Designing a minibinder against a Rhodovibrio DUF4262 domain-containing protein

Target, the DUF4262 domain-containing protein from Rhodovibrio: MDLEKIRSAILSNVEQHGWHIAGVNEDSRNGFPQYAYTVGFGDTLNHPEVIVIGLSHESAGMLLNAVGERIRQHGPLQTEARYTDLLSNGLGLSFVEAPEAKARDLMRFANWYYEAVGDRTDTRYDALQLVWPDADGLLPWEPGFDTRFNDLQPLLRDVQQPPTSSLH

Starting binder: MKRYRYRIEVYDVTDPENPRLVHRVEGIMRPREAARLYWDLILYYNLKLRNKRPYRARLEEIEEE

Modelled complex:
């Protein structure tokens, strides 16, 4: 796809829908899984962008759109919380801070958006990784997490001890 | 690259004491591909369908005969 066409689609989606969803294919050289992320949450929701790793682009897009609507309706996400209100079956999703260097490396259309759109002197943005559980509802840092899910969802931040659990 | 036979079954659990099988898929794939398929099915049924019913799924490795 033409880069200028992609950039135009980003601007149109941010203006018309509040954000754009960018998808990135699996990197066959190092095995890094496919992922998707938002572009525009900073401008339209005053919220970090969100990246999700390992899901198909269709699934990631649906999930990230649902996240955007939840932020619009209920306010910002907390990294110390598990969210059971995004899926009809109540499985909990969580969010962890994506380090700036990792976000810069992965989220190139967000980089472009904040560097090129608007007349701003500070082009930095914050990012969170949406973390989805295994088949038993366990998150990657929880005891008993299914190792079949490990390689599909690399964590961008080292999460040694999750915060004291506080469900929302 | 080792591949295994997997079965994924999706159940409507609106009545948790009487789960209703709504979808079954089997295939030979890598474990990470099975995990991705599992979650694609969970998101299809619990987010895309928008019927507000809860769905759960079982991911099983099937032994060779």
């Amino acid at each position: 796809m033409d880069l200028e066409k992609i950039r135009s689609a980003i601007l149109s989606n941010v203006e018309q829908h509040g954000w754009h969803i960018a998808g990135v294919n699996e990197d066959s050289r190092n095995g890094f899984p496919q992922y998707a992320y938002t572009v525009g949450f900073g401008d339209t929701l005053n919220h970090p962008e969100v990246i999700v790793i390992g899901l198909s682009h269709e699934s990631a897009g649906m999930l990230l759109n649902a996240v955007g609507e939840r932020i619009r309706q209920h306010g910002p996400l907390q990294t110390e919380a598990r969210y059971t209100d995004l899926l009809s079956n109540g499985l909990g999703l969580s969010f962890v801070e994506a380090p700036e260097a990792k976000a810069r490396d992965l989220m190139r259309f967000a980089n472009w958006y904040y560097e090129a759109v608007g007349d701003r002197t500070d082009t930095r943005y914050d990012a969170l990784q949406l973390v989805w559980p295994d088949a038993d509802g366990l998150l990657p840092w929880e005891p008993g997490f299914d190792t079949r899910f490990n390689d599909l969802q690399p964590l961008l931040r080292d999460v040694q001890q999750p915060p004291t659990s506080s469900l929302h | 690259m080792k591949r295994y036979r997997y079965r994924i079954e999706v159940y409507d659990v609106t009545d948790p004491e009487n789960p209703r099988l709504v979808h079954r898929v089997e295939g030979i794939m890598r474990p990470r591909e099975a995990a991705r398929l599992y979650w694609d099915l969970i998101l299809y049924y619990n987010l895309k369908l928008r019927n507000k019913r809860p769905y759960r799924a079982r991911l099983e490795e099937i032994e060779e005969e």

All structures here are modelled, and every effect on binding is a prediction rather than a measurement.

What do Tyr38Phe/Asn46Tyr, both in the binder's helix, do to the starting design? Result: the candidate is a far poorer predicted binder. Phe38 keeps the tyrosine's contacts with the target's Ala135 and Phe149. Asn46, however, hydrogen-bonds to the target's Ser88 and the backbone of Asn89, and Tyr46 retains only the link between its own backbone and that of Ser88. New contacts with the target's Leu87 and Leu91 apparently do not compensate.

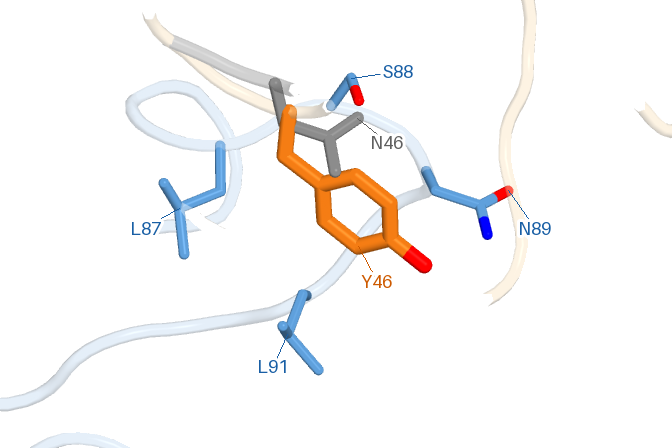
Asn46Tyr beside the target's Leu87, Ser88, Asn89 and Leu91, with the old side chain gray, the new one orange and target residues blue. The close-ups each come from a single predicted structure, whose polar contacts are dashed; the description keeps to bonds found in a majority of the models.

How does the helix pair Ala35Thr/Asn46Phe fare? Result: it is predicted to bind much more weakly. Thr35 reaches beyond the target's Phe149 to Trp132 and Leu152, but Phe46, with no polar group on its side chain, gives up the same hydrogen bonds as tyrosine. That shared loss is the likelier cause.

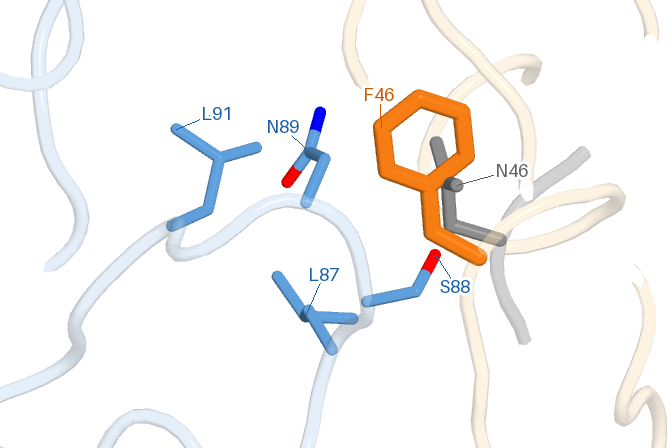
Asn46Phe with the target's Leu87, Ser88, Asn89 and Leu91.

What happens with Arg36Val/Lys48Asn, also in the helix? Result: predicted binding is about the same, and the starting design stays. Val36 loses the arginine's hydrogen bond to the target's Gly54 backbone. Asn48 still lies against the target's Met62 but drops the salt bridge to Glu58. Neither polar link seems essential, though a new salt bridge from binder Arg32 to target Glu26 may offset the losses.

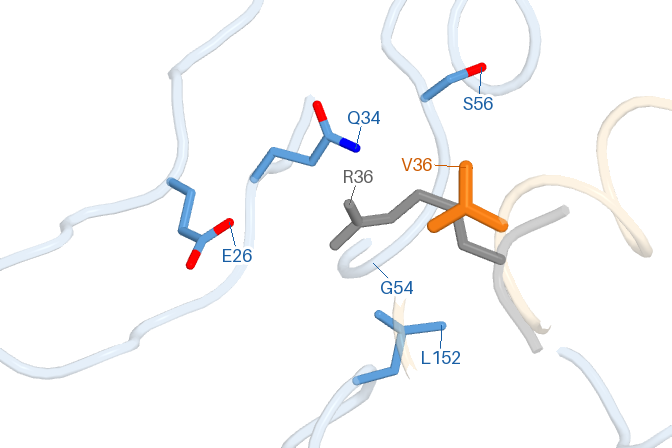
Arg36Val with the target's Gln34, Gly54, Ser56 and Leu152.

What about Arg32Leu/Leu59Phe, in the helix and third strand? Result: predicted binding shows no real change, so neither mutation is kept. Leu32 trades a hydrogen bond to the target's Gly31 backbone for contact with Asp151 and Leu152. Phe59 adds the target's Ala135 to its neighbors Arg148 and Phe149, without evident benefit.

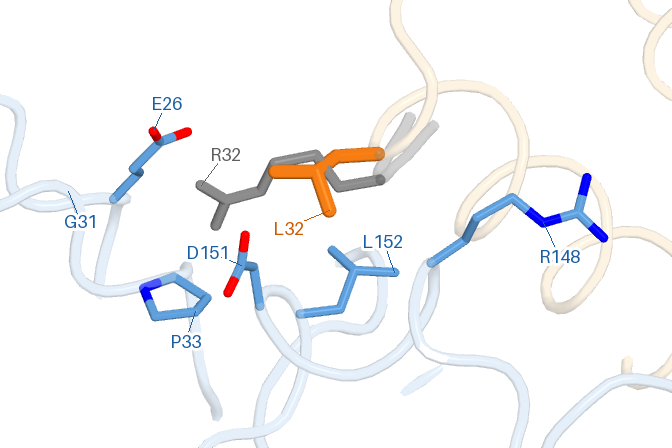
Arg32Leu with the target's Gly31, Asp151 and Leu152.

How do the helix mutations Arg32Leu/Leu47Lys compare? Result: this is a much poorer predicted binder. The model cannot place it reliably, so its contacts are unknown. Since Leu32 was tolerated in the previous candidate, suspicion falls on Lys47, which puts a charge where leucine meets the target's nonpolar Met62, Leu63 and Ala66.

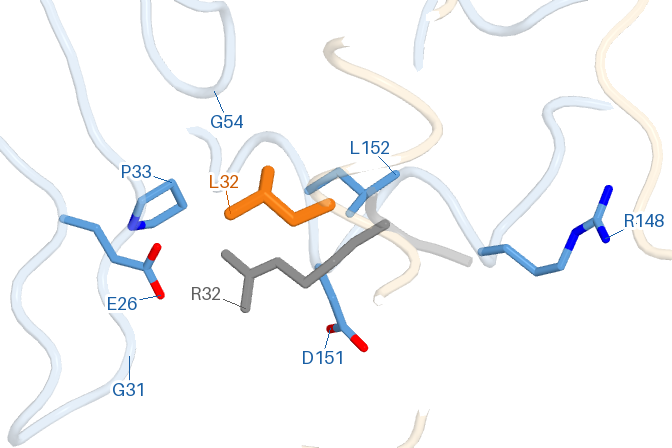
Arg32Leu with the target's Gly31, Asp151 and Leu152.

What follows from Leu43Met/Glu61Gly, in the helix and third strand? Result: the candidate is predicted to bind more weakly. Met43 meets the same target residues as leucine, Ser59, Leu63 and Leu87, and position 61 only grazes the target's Arg148 either way. The contacts leave the decline unexplained, though both new residues are more flexible.

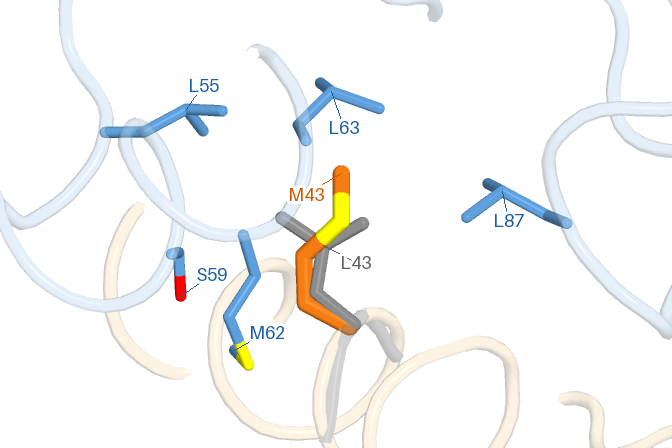
Leu43Met with the target's Ser59, Leu63 and Leu87.

What do the helix neighbors Tyr45Met/Asn46Trp do? Result: predicted binding is far weaker, and no dependable bound structure emerges. Tyr45 only brushes the target's Ser88, whereas Asn46 is hydrogen-bonded to it, so the bulky tryptophan is the more plausible cause.

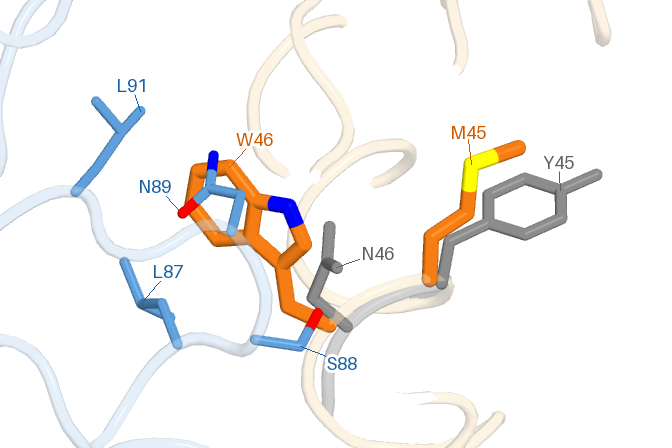
Asn46Trp and Tyr45Met near the target's Leu87, Ser88 and Asn89.

And His23Tyr/Asn46Phe, in the second strand and helix? Result: the pair makes a far poorer predicted binder. Position 23 has no lasting contact with the target before or after, while Phe46 again sheds most of the hydrogen bonding to the target's Ser88 and Asn89. This strengthens the inference that the loop needs a small polar partner.

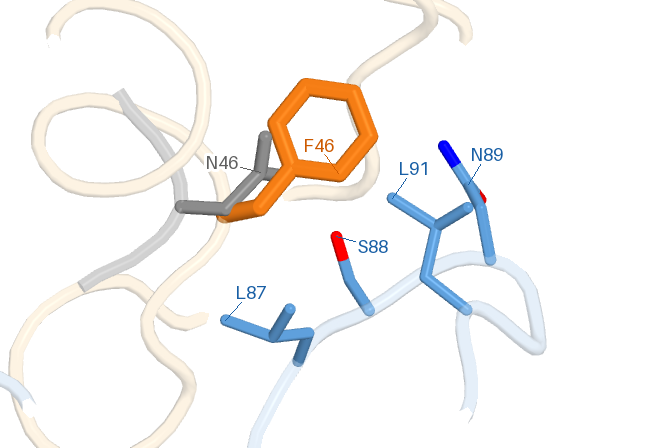
Asn46Phe with the target's Leu87, Ser88 and Asn89.

Where do Tyr6Phe/Lys48Leu, in the first strand and helix, leave the design? Result: it is predicted to bind more weakly. Position 6 remains at the fringe of the target's Arg148, with which binder Leu59 loses contact. Leu48 keeps the target's Met62 but loses the Glu58 salt bridge. Asn48 lost that bridge without a net cost, so its absence is not a sufficient explanation.

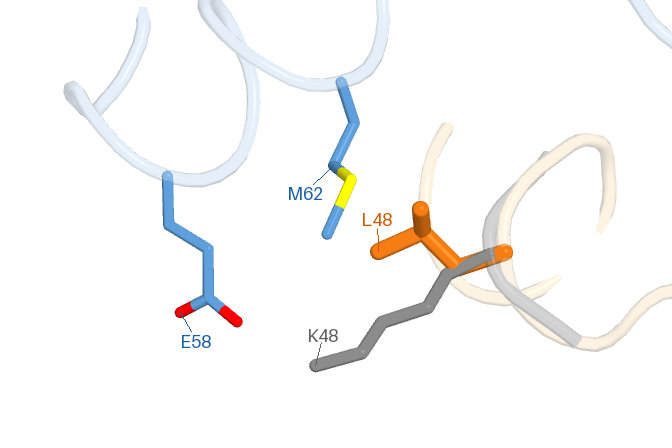
Lys48Leu with the target's Glu58 and Met62.

What is the effect of Arg32Ser/Ala35Ile, early in the helix? Result: the candidate is a better predicted binder and becomes the best design so far. Ser32 gives up the bond to the target's Gly31 and rests against Leu152. Where alanine reached only the target's Phe149, Ile35 also meets Trp132, Arg148 and Leu152. Filling this largely hydrophobic patch probably helps, though the two mutations are not tested separately.

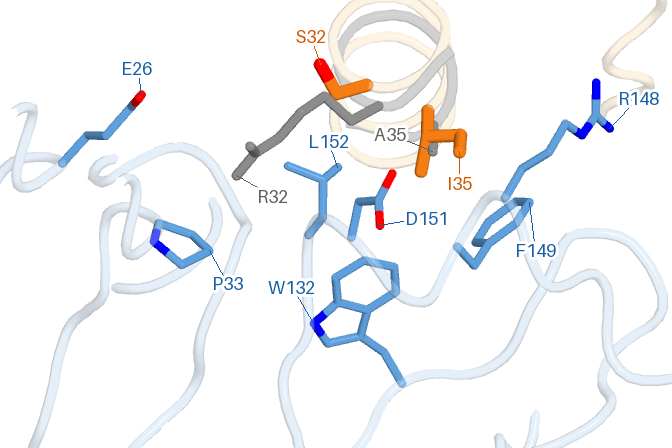
Ala35Ile and Arg32Ser with the target's Trp132, Arg148, Phe149 and Leu152.

On this new background, what do Trp39Arg/Glu61Gln, in the helix and third strand, do? Result: the design is predicted to bind far more weakly. Trp39 nestles among the target's Leu55, Leu87, Trp132 and Pro133 and hydrogen-bonds to the Pro133 backbone. Arg39 bonds to the target's Gly54 backbone instead, the binder shifts, and its Asp40 loses hydrogen bonds to the target's Ser56 and Ser59. With position 61 making no steady contact, swapping a broad ring for a charge in a greasy pocket is the likely problem.

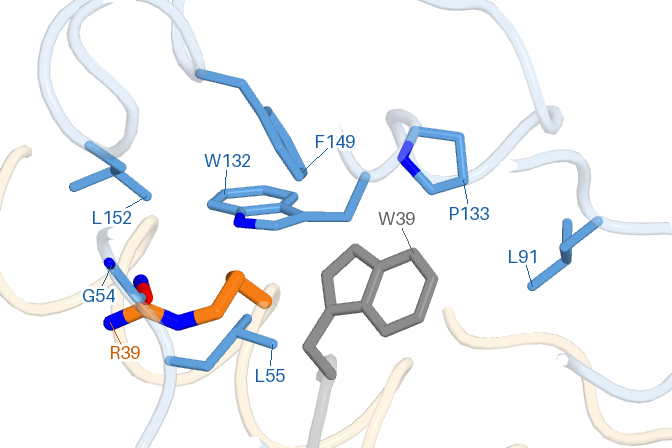
Trp39Arg with the target's Gly54, Leu55, Trp132 and Pro133.

How do Ser32Tyr/Arg36Leu, a helical turn apart, perform? Result: predicted binding is essentially unchanged, and neither is adopted. Tyr32 meets the target's Leu152 as serine does, and Leu36 exchanges the Gly54 hydrogen bond for contact with the target's Leu55. Both positions appear permissive.

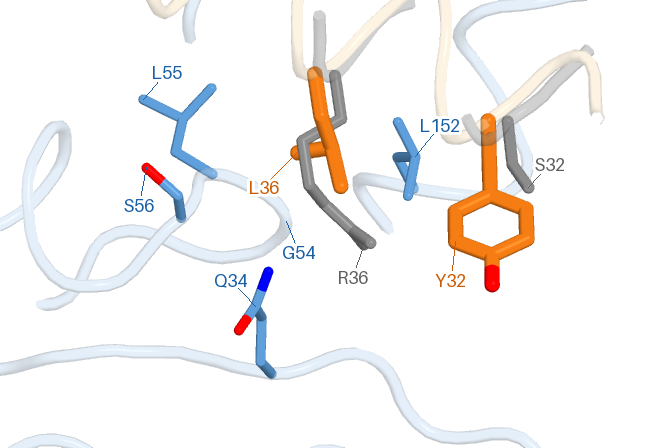
Arg36Leu and Ser32Tyr with the target's Gly54, Leu55 and Leu152.

What comes of Leu43Met/Asn46His in the helix? Result: it is a poorer predicted binder. Met43 gains contact with the target's Met62 and Leu63. His46 hydrogen-bonds to the target's Ser88, but the links involving either chain's backbone disappear, suggesting that polarity alone cannot replace asparagine's geometry. Met43 has also appeared in a weaker candidate, so either mutation could contribute.

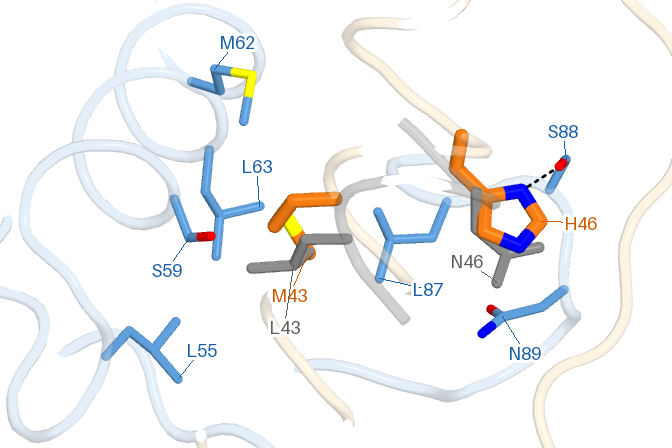
Leu43Met and Asn46His with the target's Met62, Leu63, Ser88 and Asn89.

What about the helix mutations Ile42Val/Lys48Gly? Result: the candidate is predicted to bind more tightly and takes over as the best design so far. Val42, like isoleucine, only skims the target's Leu87 and Leu91. Gly48 loses the salt bridge to the target's Glu58 and most contact with Met62. Elsewhere, binder Glu61 forms a salt bridge with target Arg148, which may help, but the mutated residues' own contacts do not explain the gain.

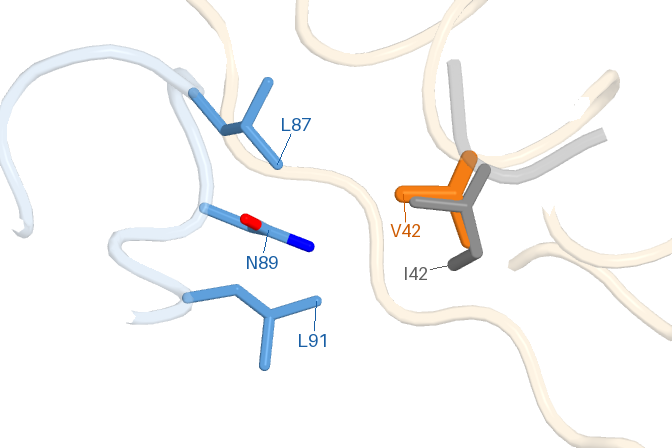
Ile42Val with the target's Leu87, Asn89 and Leu91.

How do Leu43Ile/Ala57Val, in the helix and third strand, turn out? Result: this is a better predicted binder, and both mutations are carried forward. Ile43 keeps the target's Ser59 and Leu63 while exchanging Leu87 for Met62. Its compact, branched shape may suit that helix face better than leucine or methionine. Val57 makes no steady target contact but favors strand structure, so it could share the credit.

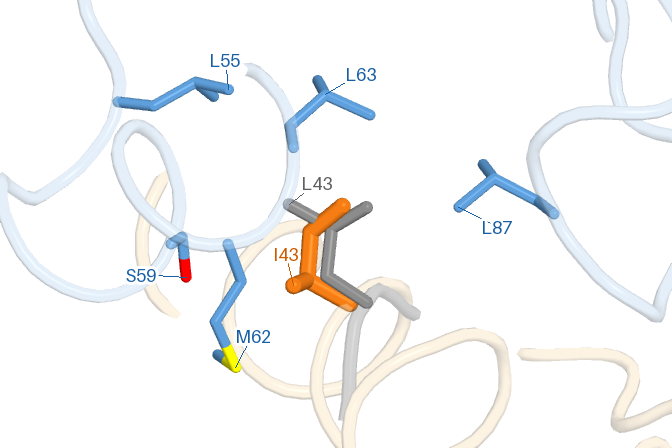
Leu43Ile with the target's Ser59, Met62, Leu63 and Leu87.

What do Met1Asn/Leu47Tyr, at the binder's N-terminus and in its helix, change? Result: the design is predicted to bind much more weakly. Position 1 has no lasting target contact in either form. Tyr47 keeps the target's Met62 and Ala66 but loses Leu63 and Leu87. Taken with the lysine candidate, this suggests a site suited to a medium-sized aliphatic side chain.

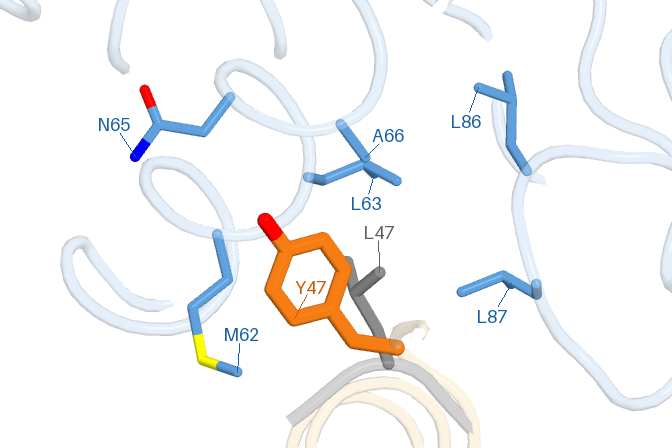
Leu47Tyr with the target's Met62, Leu63, Ala66 and Leu87.

How does the helix take Ile35Phe/Asn46Tyr? Result: a far poorer predicted binder emerges. Phe35 loses the target's Trp132. Tyr46 keeps its backbone bonds to the target's Ser88 and hydrogen-bonds to Asn89, but lacks asparagine's side-chain bonds to Ser88 and the Asn89 backbone. Binder Arg53 and Pro54 also lose their hold on that loop. The result fits the earlier rings at position 46, leaving Phe35's share uncertain.

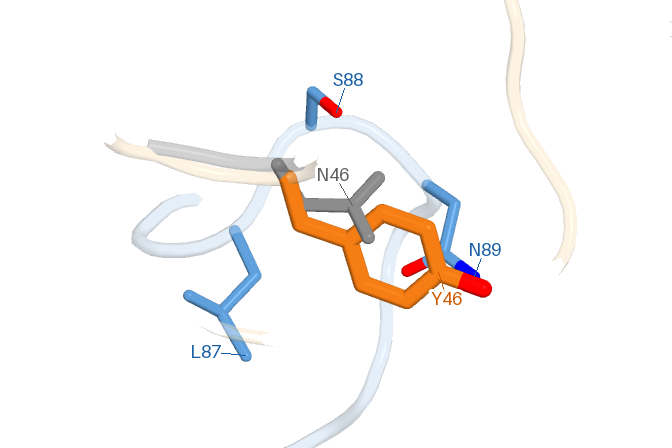
Asn46Tyr with the target's Leu87, Ser88 and Asn89.

What happens with Tyr55Trp/Glu61Pro, both in the third strand? Result: predicted binding is far weaker. Trp55 preserves the backbone hydrogen bond to the target's Asn89. Pro61 loses the salt bridge to the target's Arg148, and binder Leu59 parts from target Phe149. Proline may distort the strand, though the larger ring at 55 cannot be excluded as a cause.

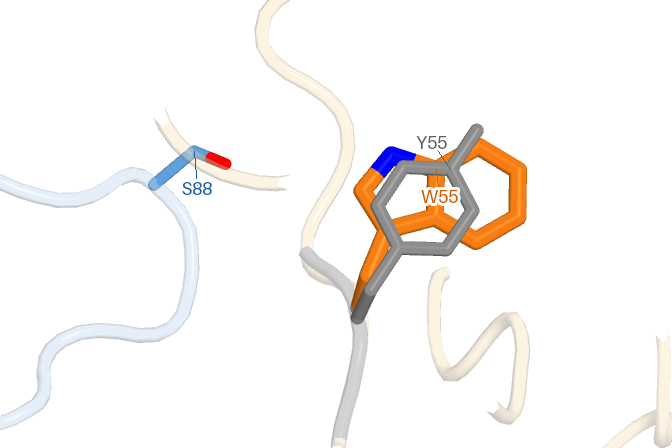
Tyr55Trp near the target's Ser88.

The best design overall carries Arg32Ser/Ala35Ile/Ile42Val/Leu43Ile/Lys48Gly/Ala57Val. It is predicted to bind far more tightly than the starting design, with a confidently modelled interface.

Final binder: MKRYRYRIEVYDVTDPENPRLVHRVEGIMRPSEAIRLYWDLVIYYNLGLRNKRPYRVRLEEIEEE

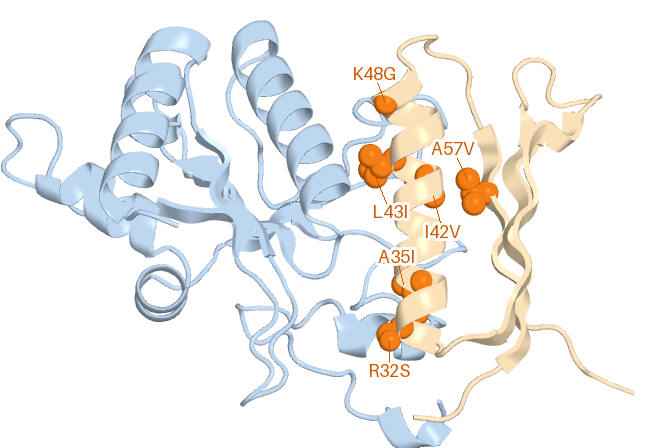
The final complex, with the target pale blue, the binder pale orange and side chains that differ from the start as orange spheres.

The predictions favor a binder whose helix presents well-fitted hydrophobic side chains: Ile35 against the target's Trp132, Phe149 and Leu152, Trp39 in the pocket around Leu55 and Pro133, and Ile43 and Leu47 against Met62 and Leu63. They also favor precise polar contacts, above all binder Asn46 with the target's Ser88 and Asn89, supported by the backbones of binder Arg53 and Tyr55. Binder Asp40 bonds to the target's Ser56 and Ser59, and binder Glu61 pairs with target Arg148.

Binder positions 32 and 36 appear to accept varied side chains, and position 48 does not need its salt bridge. Since all mutations came in pairs, individual effects remain inferences, but the predictions argue against rings at 46, a positive charge at 39 or 47, tyrosine at 47, methionine at 43 and probably proline at 61.